The binder covered a mostly helical surface of an HPt domain-containing protein, where a hydrophobic patch formed by both ends of the chain adjoined an exposed methionine and a more polar edge. All structures and binding effects described here were computed, and experiments would be needed to confirm them.

Target sequence: MLCGFIRHYEAMLDQRVERLQRALSAQDHEDWMDAVLSLKTSSAMAGAQALSTLAARLQEDFAKRPPAPVHWPPMERLAEIMEKLRRLAAETARQLQVFVQQVAGVI

Starting minibinder, 79 residues: MLTKKERKKRLKRLEKELIALIEDIKKYLENEEENFEELVAANARFFKTFAIAVKSGMSKKTLKKIAKAYVKIASKYAN

The predicted pose of the binder on its target:
């Protein structure tokens, strides 16, 4: 049950990060805001502090901007953001796998 | 090293902490934006404390009860 919750978060994490990339590629501000909220909320519940903090900051930054892509951060900055998100997601997944290994034999 | 009484007391303390964290998380979720940092920290501490409870030999029955209570509130807001 608890392990299932964590395994589900881990399994969806790559999809959530790639949804952000797809929203940027589609120049879809609304989809990006939905995707960042989903990442923020799920990461907070998984106790993933670095990922949830970054998602919250991105949510705030993009919420302040007009939706048109001309008002978004430059392409190089967006690429840096996505690289950081992917790196943190991989680190988070590794940490959650350790937790599951510690508790799975008991519950 | 620990006596039977001391181990039982420690396990009771861990159980109380886990239950208190679940109640804190439920409360923080009522105003998630205002309590975001607290919500994240409480969830992180819950998982750390749960792993300590497992290592400390808390009964499987008690661990499952706590885990079920946590997932009930977390599933509502994370999925």
């Amino acid at each position: 049950m608890l392990c299932g919750f964590i395994r589900h978060y881990e399994a969806m994490l790559d999809q959530r990060v790639e949804r952000l990339q797809r929203a940027l590629s589609a120049q879809d501000h609304e989809d990006w805001m939905d995707a960042v909220l989903s990442l923020k909320t799920s990461s907070a519940m998984a106790g993933a502090q670095a990922l949830s903090t970054l998602a919250a900051r991105l949510q705030e930054d993009f919420a302040k901007r007009p939706p048109a892509p001309v008002h978004w951060p430059p392409m190089e900055r967006l690429a840096e953001i996505m690289e950081k998100l992917r790196r943190l997601a991989a680190e988070t997944a590794r940490q959650l796998q350790v937790f599951v290994q510690q508790v799975a034999g008991v519950i | 090293m620990l006596t039977k009484k001391e181990r039982k007391k420690r396990l009771k303390r861990l159980e109380k902490e886990l239950i208190a964290l679940i109640e804190d998380i439920k409360k923080y979720l009522e105003n998630e934006e205002e309590n975001f940092e607290e919500l994240v920290a409480a969830n992180a501490r819950f998982f750390k404390t749960f792993a300590i409870a497992v290592k400390s030999g808390m009964s499987k029955k008690t661990l499952k009860k706590i885990a079920k209570a946590y997932v009930k509130i977390a599933s509502k807001y994370a999925n």

The binder's second helix ran from the polar edge, around target Lys40 and Ser52, to target Phe99 and Val103. Its third helix covered target Met1, Leu2, Phe5 and Ile107, and all three helices met target Met45. Each variant was built on and compared with the baseline, the best design up to that point.

## Variant 1: position 41

Binder alanine 41, in the second helix and just within reach of target Gln49, was changed to leucine. Predicted binding was essentially unchanged, and the replacement was not kept. Leucine also only grazed Gln49, suggesting that its extra bulk had little to cover.

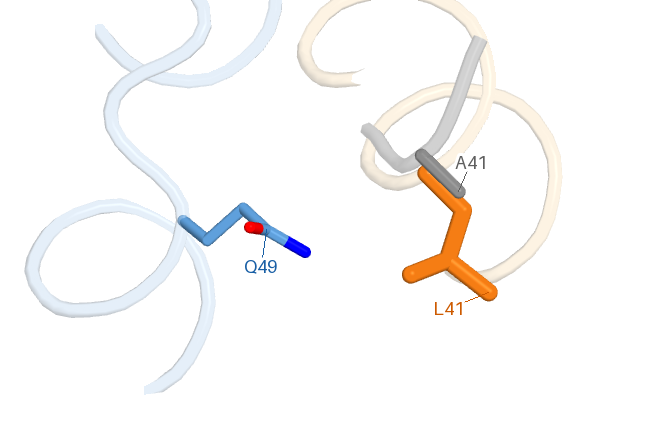
Binder alanine 41 to leucine beside target Gln49, with the old side chain gray, the new one orange and the target blue. In every panel, a dashed line is a polar contact in that particular model; some don't hold up in repeat predictions, and the text doesn't count them.

## Variant 2: positions 36, 44, 64 and 68

The binder replacements were phenylalanine 36 to alanine, alanine 44 to isoleucine, lysine 64 to arginine and lysine 68 to threonine. Phe36 had covered target Lys40, Ala44, Ser52 and Ala56, binder Ala44 had met target Gly47 and Gln49, and the lysines had touched target Ile107 and Met1, respectively.

A large predicted loss followed, and the binder could not be placed reliably. Removing the broad aromatic contact or crowding target Gly47 may have contributed, but the effects could not be separated.

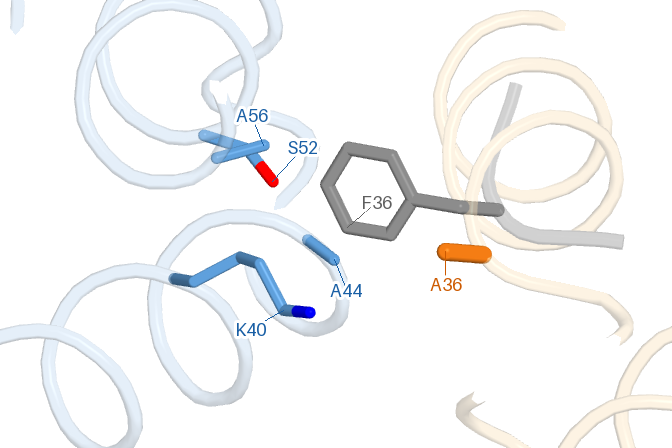
Binder phenylalanine 36 to alanine, with target Lys40, Ala44, Ser52 and Ala56.

## Variant 3: position 51

In the binder's second helix, alanine 51, which rested against target Phe99, was changed to leucine. This gave a predicted gain and became the baseline.

Leu51 lay against target Gln102 instead. Binder Asn43 traded its hydrogen bond to the backbone of target Ala44 for packing there, while binder Val40 and Val54 lost contact with target Ala44 and Val103, respectively. The longer nonpolar side chain may have covered enough of the target's last helix to outweigh those losses.

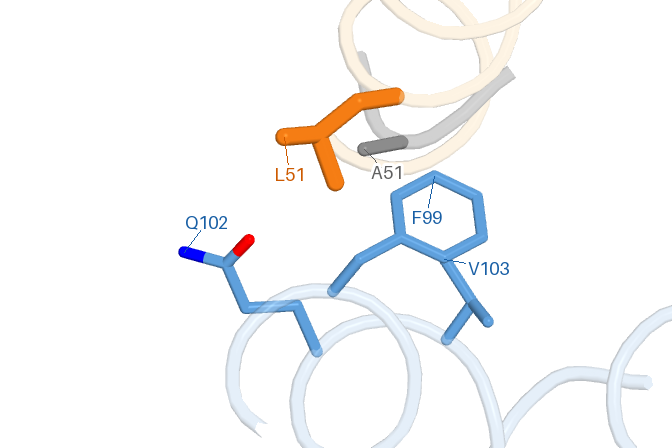
Binder alanine 51 to leucine, with target Phe99, Gln102 and Val103.

## Variant 4: positions 36, 55, 64 and 68

This variant changed binder phenylalanine 36 to leucine, lysines 55 and 64 to arginine, and lysine 68 to aspartate. Phe36 had spanned the polar edge, Lys55 had grazed target Gln102, and Lys64 and Lys68 had met target Ile107 and Met1.

The predicted loss was large. Leu36 retained target Lys40 and Ala56 but not Ala44 or Ser52. Arg55 still grazed Gln102, and Arg64 and Asp68 only brushed Met1. New hydrogen bonds from binder Glu32 to target Thr41 and from binder Asn43 to the target Ala44 backbone apparently could not offset the thinner packing.

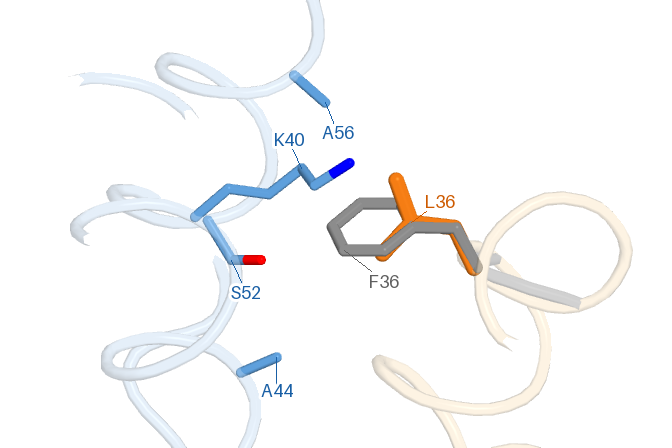
Binder phenylalanine 36 to leucine, with target Lys40, Ala44, Ser52 and Ala56.

## Variant 5: position 29

Binder leucine 29, which reached target Met45 from the first helix, was changed to histidine. The result was a predicted loss. His29 still lay against Met45, so the contacts offered no clear explanation, though a rigid polar ring may have suited the methionine poorly.

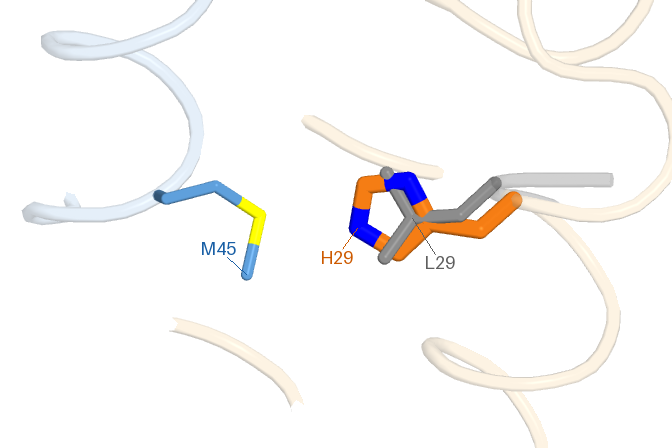
Binder leucine 29 to histidine, with target Met45.

## Variant 6: position 40

Binder valine 40, in the second helix against target Gln49, was changed to glutamine. There was no appreciable predicted gain or loss, so valine stayed.

Gln40 kept that contact and formed hydrogen bonds to target Ser52 and Thr53. Binder Tyr70 picked up target Phe5, while binder Lys68 left target Met1. The new bonds may only have repaid the cost of taking polar groups out of water.

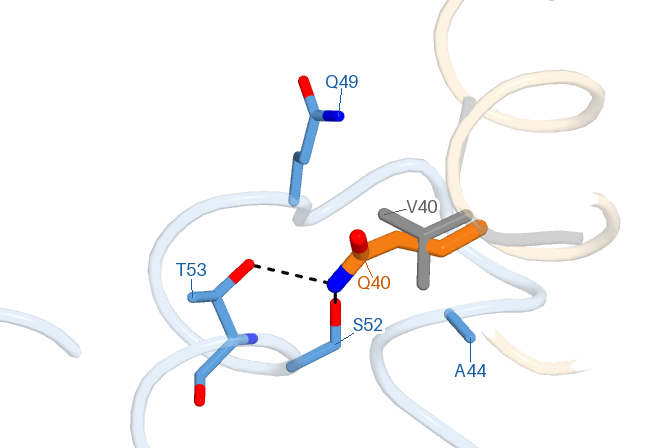
Binder valine 40 to glutamine, with target Ala44, Gln49, Ser52 and Thr53.

## Variant 7: positions 36, 50, 55 and 70

Binder phenylalanine 36 was changed to methionine, phenylalanine 50 to glutamine, lysine 55 to arginine and tyrosine 70 to leucine. Phe36 had covered the polar edge, Phe50 had met target Leu2, Val103 and Ile107, and Lys55 had brushed target Gln102. Tyr70 had touched target Leu2 and hydrogen-bonded to the target Met45 backbone.

The combination brought a large predicted loss, with no dependable bound arrangement. Losing several aromatic rings at once probably stripped away too much hydrophobic cover.

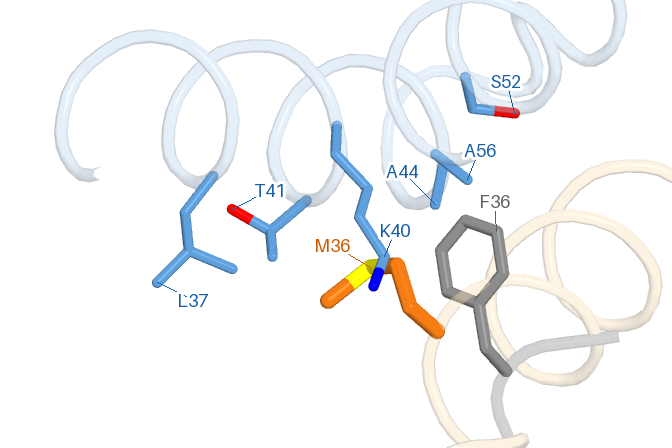
Binder phenylalanine 36 to methionine, laid onto the earlier design's pose, with target Leu37, Lys40, Thr41, Ala44, Ser52 and Ala56.

## Variant 8: positions 25, 64, 74 and 77

The binder replacements were isoleucine 25 to leucine, lysine 64 to arginine, alanine 74 to asparagine and tyrosine 77 to histidine. Ile25 had grazed target Met45 and Lys64 had met target Ile107. In the third helix, Ala74 had sat against target Phe5 and Met45, and Tyr77 against target Thr41 and Met45.

Together they caused a large predicted loss. Arg64 held its contact, but Leu25 and His77 had no consistent partner, and Asn74 only skimmed Phe5 and Met45. A larger, polar residue at 74 may have loosened this hydrophobic region.

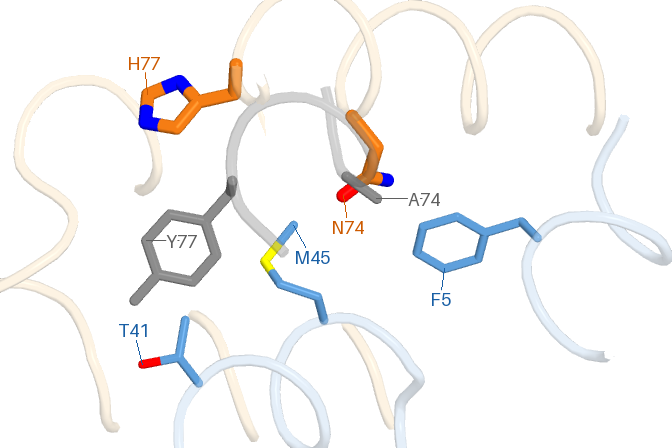
Binder alanine 74 to asparagine and tyrosine 77 to histidine, with target Phe5, Thr41 and Met45.

## Variant 9: position 77

Binder tyrosine 77, which touched target Thr41 and Met45, was changed to histidine alone. Predicted binding held level, and the baseline stood. His77 kept Met45 but not Thr41, suggesting that the latter contact was dispensable and that this replacement alone did not explain variant 8.

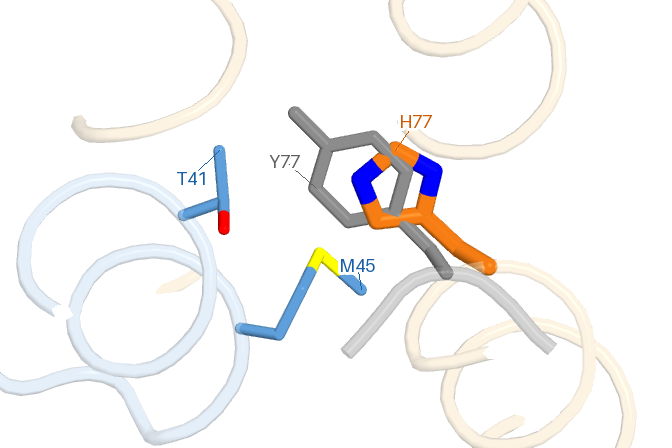
Binder tyrosine 77 to histidine, with target Thr41 and Met45.

## Variant 10: positions 44, 51, 60 and 64

Binder alanine 44 was changed to lysine, leucine 51 to phenylalanine, lysine 60 to methionine and lysine 64 to isoleucine. The old residues had contacted target Gln49, Gln102, Val106 and Ile107, respectively.

This was a large predicted loss, and the binder's placement became uncertain. Added bulk at 44 or 51 may have held the second helix away from the target, but neither replacement was tried alone.

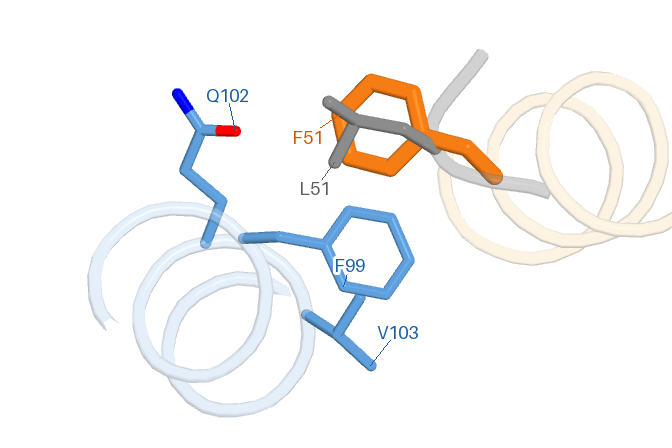
Binder leucine 51 to phenylalanine, with target Phe99, Gln102 and Val103.

## Variant 11: positions 40, 43, 63 and 67

This variant changed binder valine 40 to tyrosine, asparagine 43 to glycine, leucine 63 to tryptophan and alanine 67 to tyrosine. Val40 had met target Gln49, Asn43 target Ala44 and Met45, Leu63 target Ile107, and Ala67 target Leu2.

A large predicted loss resulted, without a trustworthy model of the complex. The big rings could have overfilled the interface, and glycine could have destabilized the second helix.

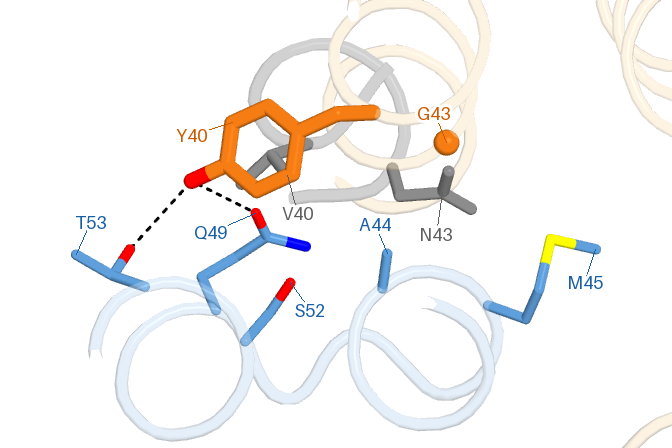
Binder valine 40 to tyrosine and asparagine 43 to glycine, with target Ala44, Met45, Gln49, Ser52 and Thr53.

## Variant 12: positions 29, 36, 39 and 47

The binder replacements were leucine 29 to methionine, phenylalanine 36 to proline, leucine 39 to tryptophan and phenylalanine 47 to methionine. Both leucines had touched target Met45, Phe36 had covered the polar edge, and Phe47 had nestled among target Leu2, Ile6, Ala46, Gly47 and Phe99.

The variant showed a large predicted loss. Met29 and Trp39 stayed on Met45, and Trp39 added target Thr41 and Ala44. However, Pro36 made no lasting contact and Met47 lost target Ile6 and Gly47, pointing to the missing aromatic rings as a likely cause.

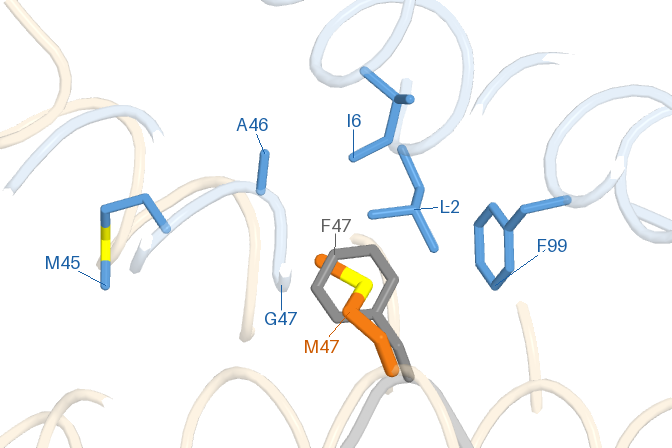
Binder phenylalanine 47 to methionine, with target Leu2, Ile6, Met45, Ala46, Gly47 and Phe99.

## Variant 13: position 74

Binder alanine 74, against target Phe5 and Met45, was changed to methionine. This replacement alone produced a large predicted loss.

Met74 kept both partners, but binder Leu29 came off Met45. At target Ala44, binder Val40 regained contact and binder Asn43 reverted from packing to hydrogen bonding with the backbone. These shifts suggested that the long side chain displaced the binder where alanine had allowed a close approach.

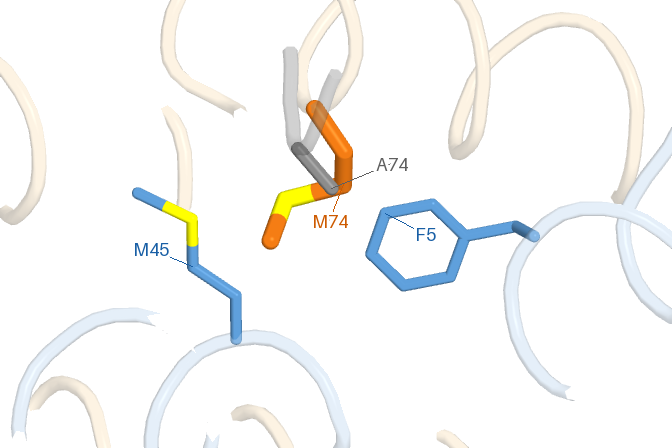
Binder alanine 74 to methionine, with target Phe5 and Met45.

## Variant 14: position 29

Binder leucine 29, resting on target Met45, was changed to asparagine. The prediction hardly moved, and leucine was retained. Asn29 only brushed Met45, while binder Asn43 recovered its hydrogen bond to the target Ala44 backbone. Close packing at 29 thus seemed optional, and histidine's penalty may have reflected shape more than polarity.

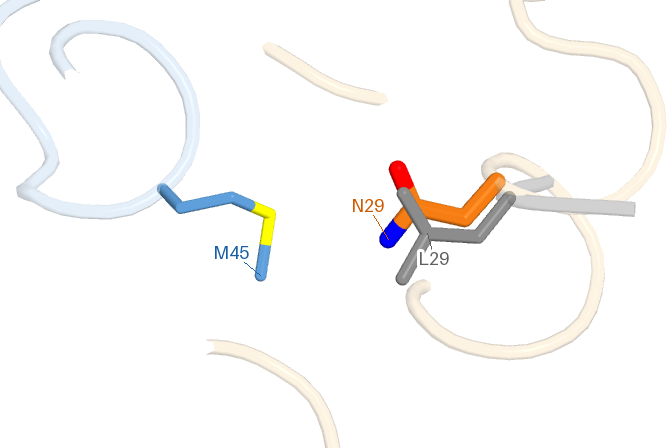
Binder leucine 29 to asparagine, with target Met45.

## Variant 15: position 41

Binder alanine 41, which had no consistent target contact in this baseline, was changed to lysine. Neither a predicted gain nor a loss emerged, and alanine stayed. Like leucine earlier, lysine merely grazed target Gln49, as expected of a position facing mostly solvent.

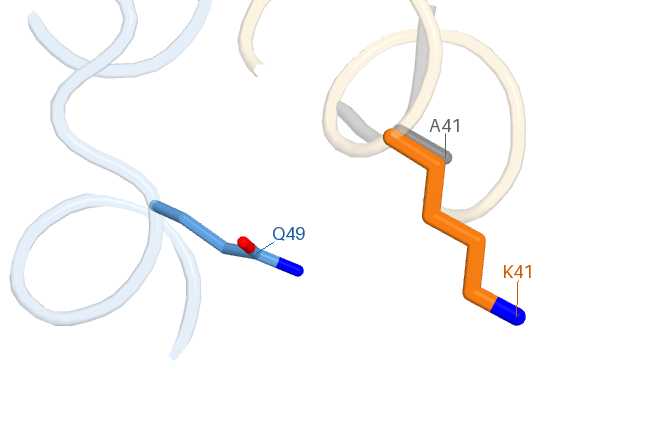
Binder alanine 41 to lysine, with target Gln49.

## Variant 16: positions 33, 47, 51 and 67

Binder glutamate 33 was changed to glutamine, phenylalanine 47 and leucine 51 to isoleucine, and alanine 67 to valine. Glu33 had formed a salt bridge with target Lys40, Phe47 had occupied the patch around target Ile6 and Phe99, and Leu51 and Ala67 had met target Gln102 and Leu2.

The predicted loss was large, and no reliable binding position emerged. Possible causes included the lost charge pair, the missing ring and the added beta-branched side chains, which fit helices less readily.

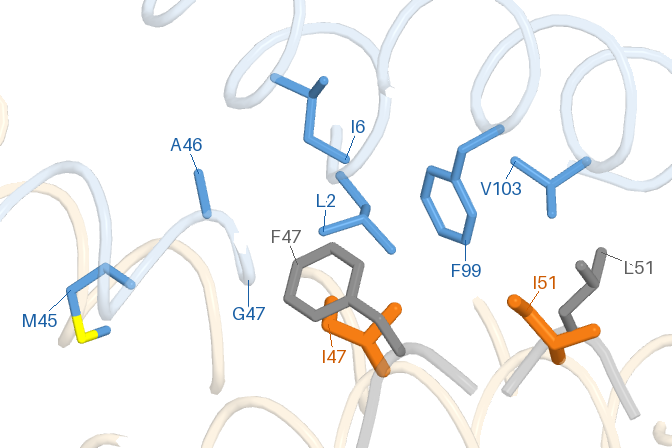
Binder phenylalanine 47 and leucine 51 to isoleucine, with target Leu2, Ile6, Met45, Ala46, Gly47, Phe99 and Val103.

## Variant 17: positions 29, 43, 54 and 70

This variant changed binder leucine 29 to isoleucine, asparagine 43 to histidine, valine 54 to tyrosine and tyrosine 70 to phenylalanine. Leu29 had touched target Met45, Asn43 target Ala44 and Met45, and Val54 target Val106. Tyr70 had met target Leu2 and hydrogen-bonded to the Met45 backbone.

The outcome was a large predicted loss, with the complex poorly defined. Phenylalanine lacked the hydroxyl for that bond, and rings at 43 and 54 may have caused crowding.

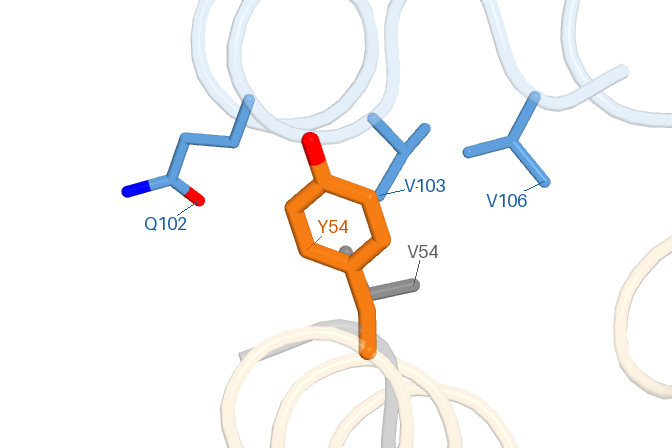
Binder valine 54 to tyrosine, with target Gln102, Val103 and Val106.

## Variant 18: position 75

In the binder's third helix, serine 75, lightly touching target Phe5, was changed to glutamine. Predicted binding stayed about the same, and the replacement was dropped. Gln75 remained at the fringe of Phe5, and a new backbone hydrogen bond from binder Asn79 to target Arg16 apparently added little, perhaps because chain ends are mobile.

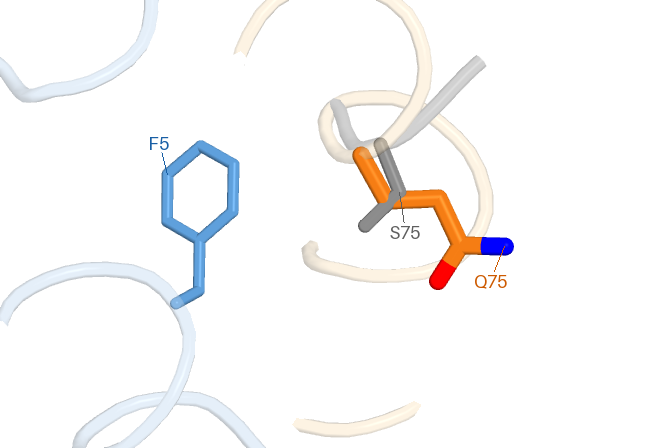
Binder serine 75 to glutamine, with target Phe5.

## Variant 19: positions 37, 40, 43 and 60

The binder replacements were glutamate 37 to proline, valine 40 to glutamine, asparagine 43 to isoleucine and lysine 60 to serine. Glu37 had lacked a regular partner, Val40 had met target Gln49, Asn43 target Ala44 and Met45, and Lys60 target Val106.

The set yielded a predicted gain and became the baseline. Pro37, early in the second helix, also lacked a partner. Gln40 made a backbone hydrogen bond with Gln49 and further hydrogen bonds to target Ser52 and Thr53. Ile43 lay against target Ala44 and Met45, and Ser60 both touched Val106 and hydrogen-bonded to its backbone. Binder Leu63 gained Val106, while binder Phe47 lost target Leu2.

Isoleucine plausibly suited its nonpolar neighbors better than asparagine had. Since Gln40 alone had been neutral, the gain probably depended on the other replacements or on their combination.

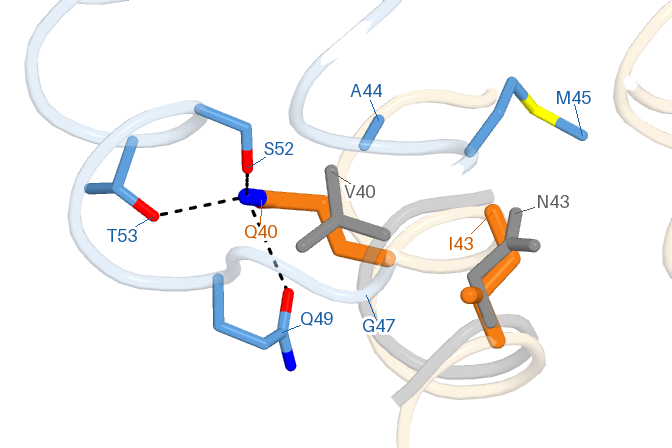
Binder valine 40 to glutamine and asparagine 43 to isoleucine, with target Ala44, Met45, Gly47, Gln49, Ser52 and Thr53.

## The best design and what the target favored

Variant 19 was the best design, a large predicted gain over the start. It carried Leu51 from variant 3 along with Pro37, Gln40, Ile43 and Ser60.

Final sequence: MLTKKERKKRLKRLEKELIALIEDIKKYLENEEENFPELQAAIARFFKTFLIAVKSGMSSKTLKKIAKAYVKIASKYAN

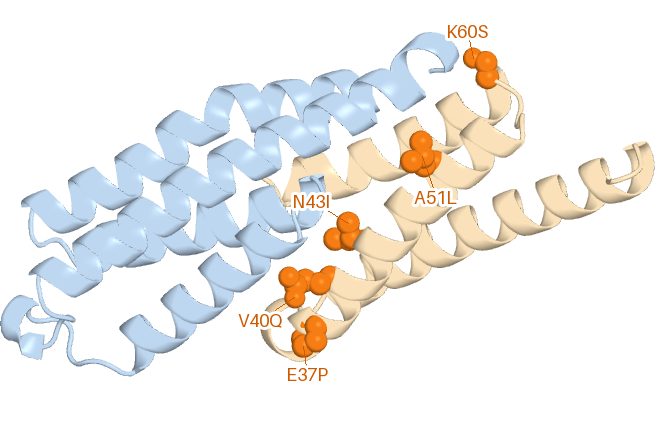
The whole final complex, with the target pale blue, the binder pale orange and side chains that differ from the start as orange spheres.

The predictions favored an aromatic framework on the binder: Phe36 against target Lys40, Ala44 and Ala56, Phe47 by target Ile6 and Phe99, Phe50 across target Leu2, Val103 and Ile107, and Tyr70 hydrogen-bonded to the target Met45 backbone. Every variant replacing one of these had a large predicted loss, although each also carried other replacements.

Single replacements supported leucine at binder position 51, reaching target Gln102, and a small alanine at 74, close against target Phe5 and Met45. Nonpolar Ile43 and hydrogen-bonding Gln40 and Ser60 were favored as a group with Pro37. Binder positions 41, 75 and 77 tolerated the single replacements tried.

The predictions argued against bulk at binder position 74, histidine at 29 and, less certainly, enlarging the binder's alanines at 44 and 67. Extra hydrogen bonds alone brought little predicted benefit, and the favored designs preserved close hydrophobic packing around target Met45 and across the ends of the target chain.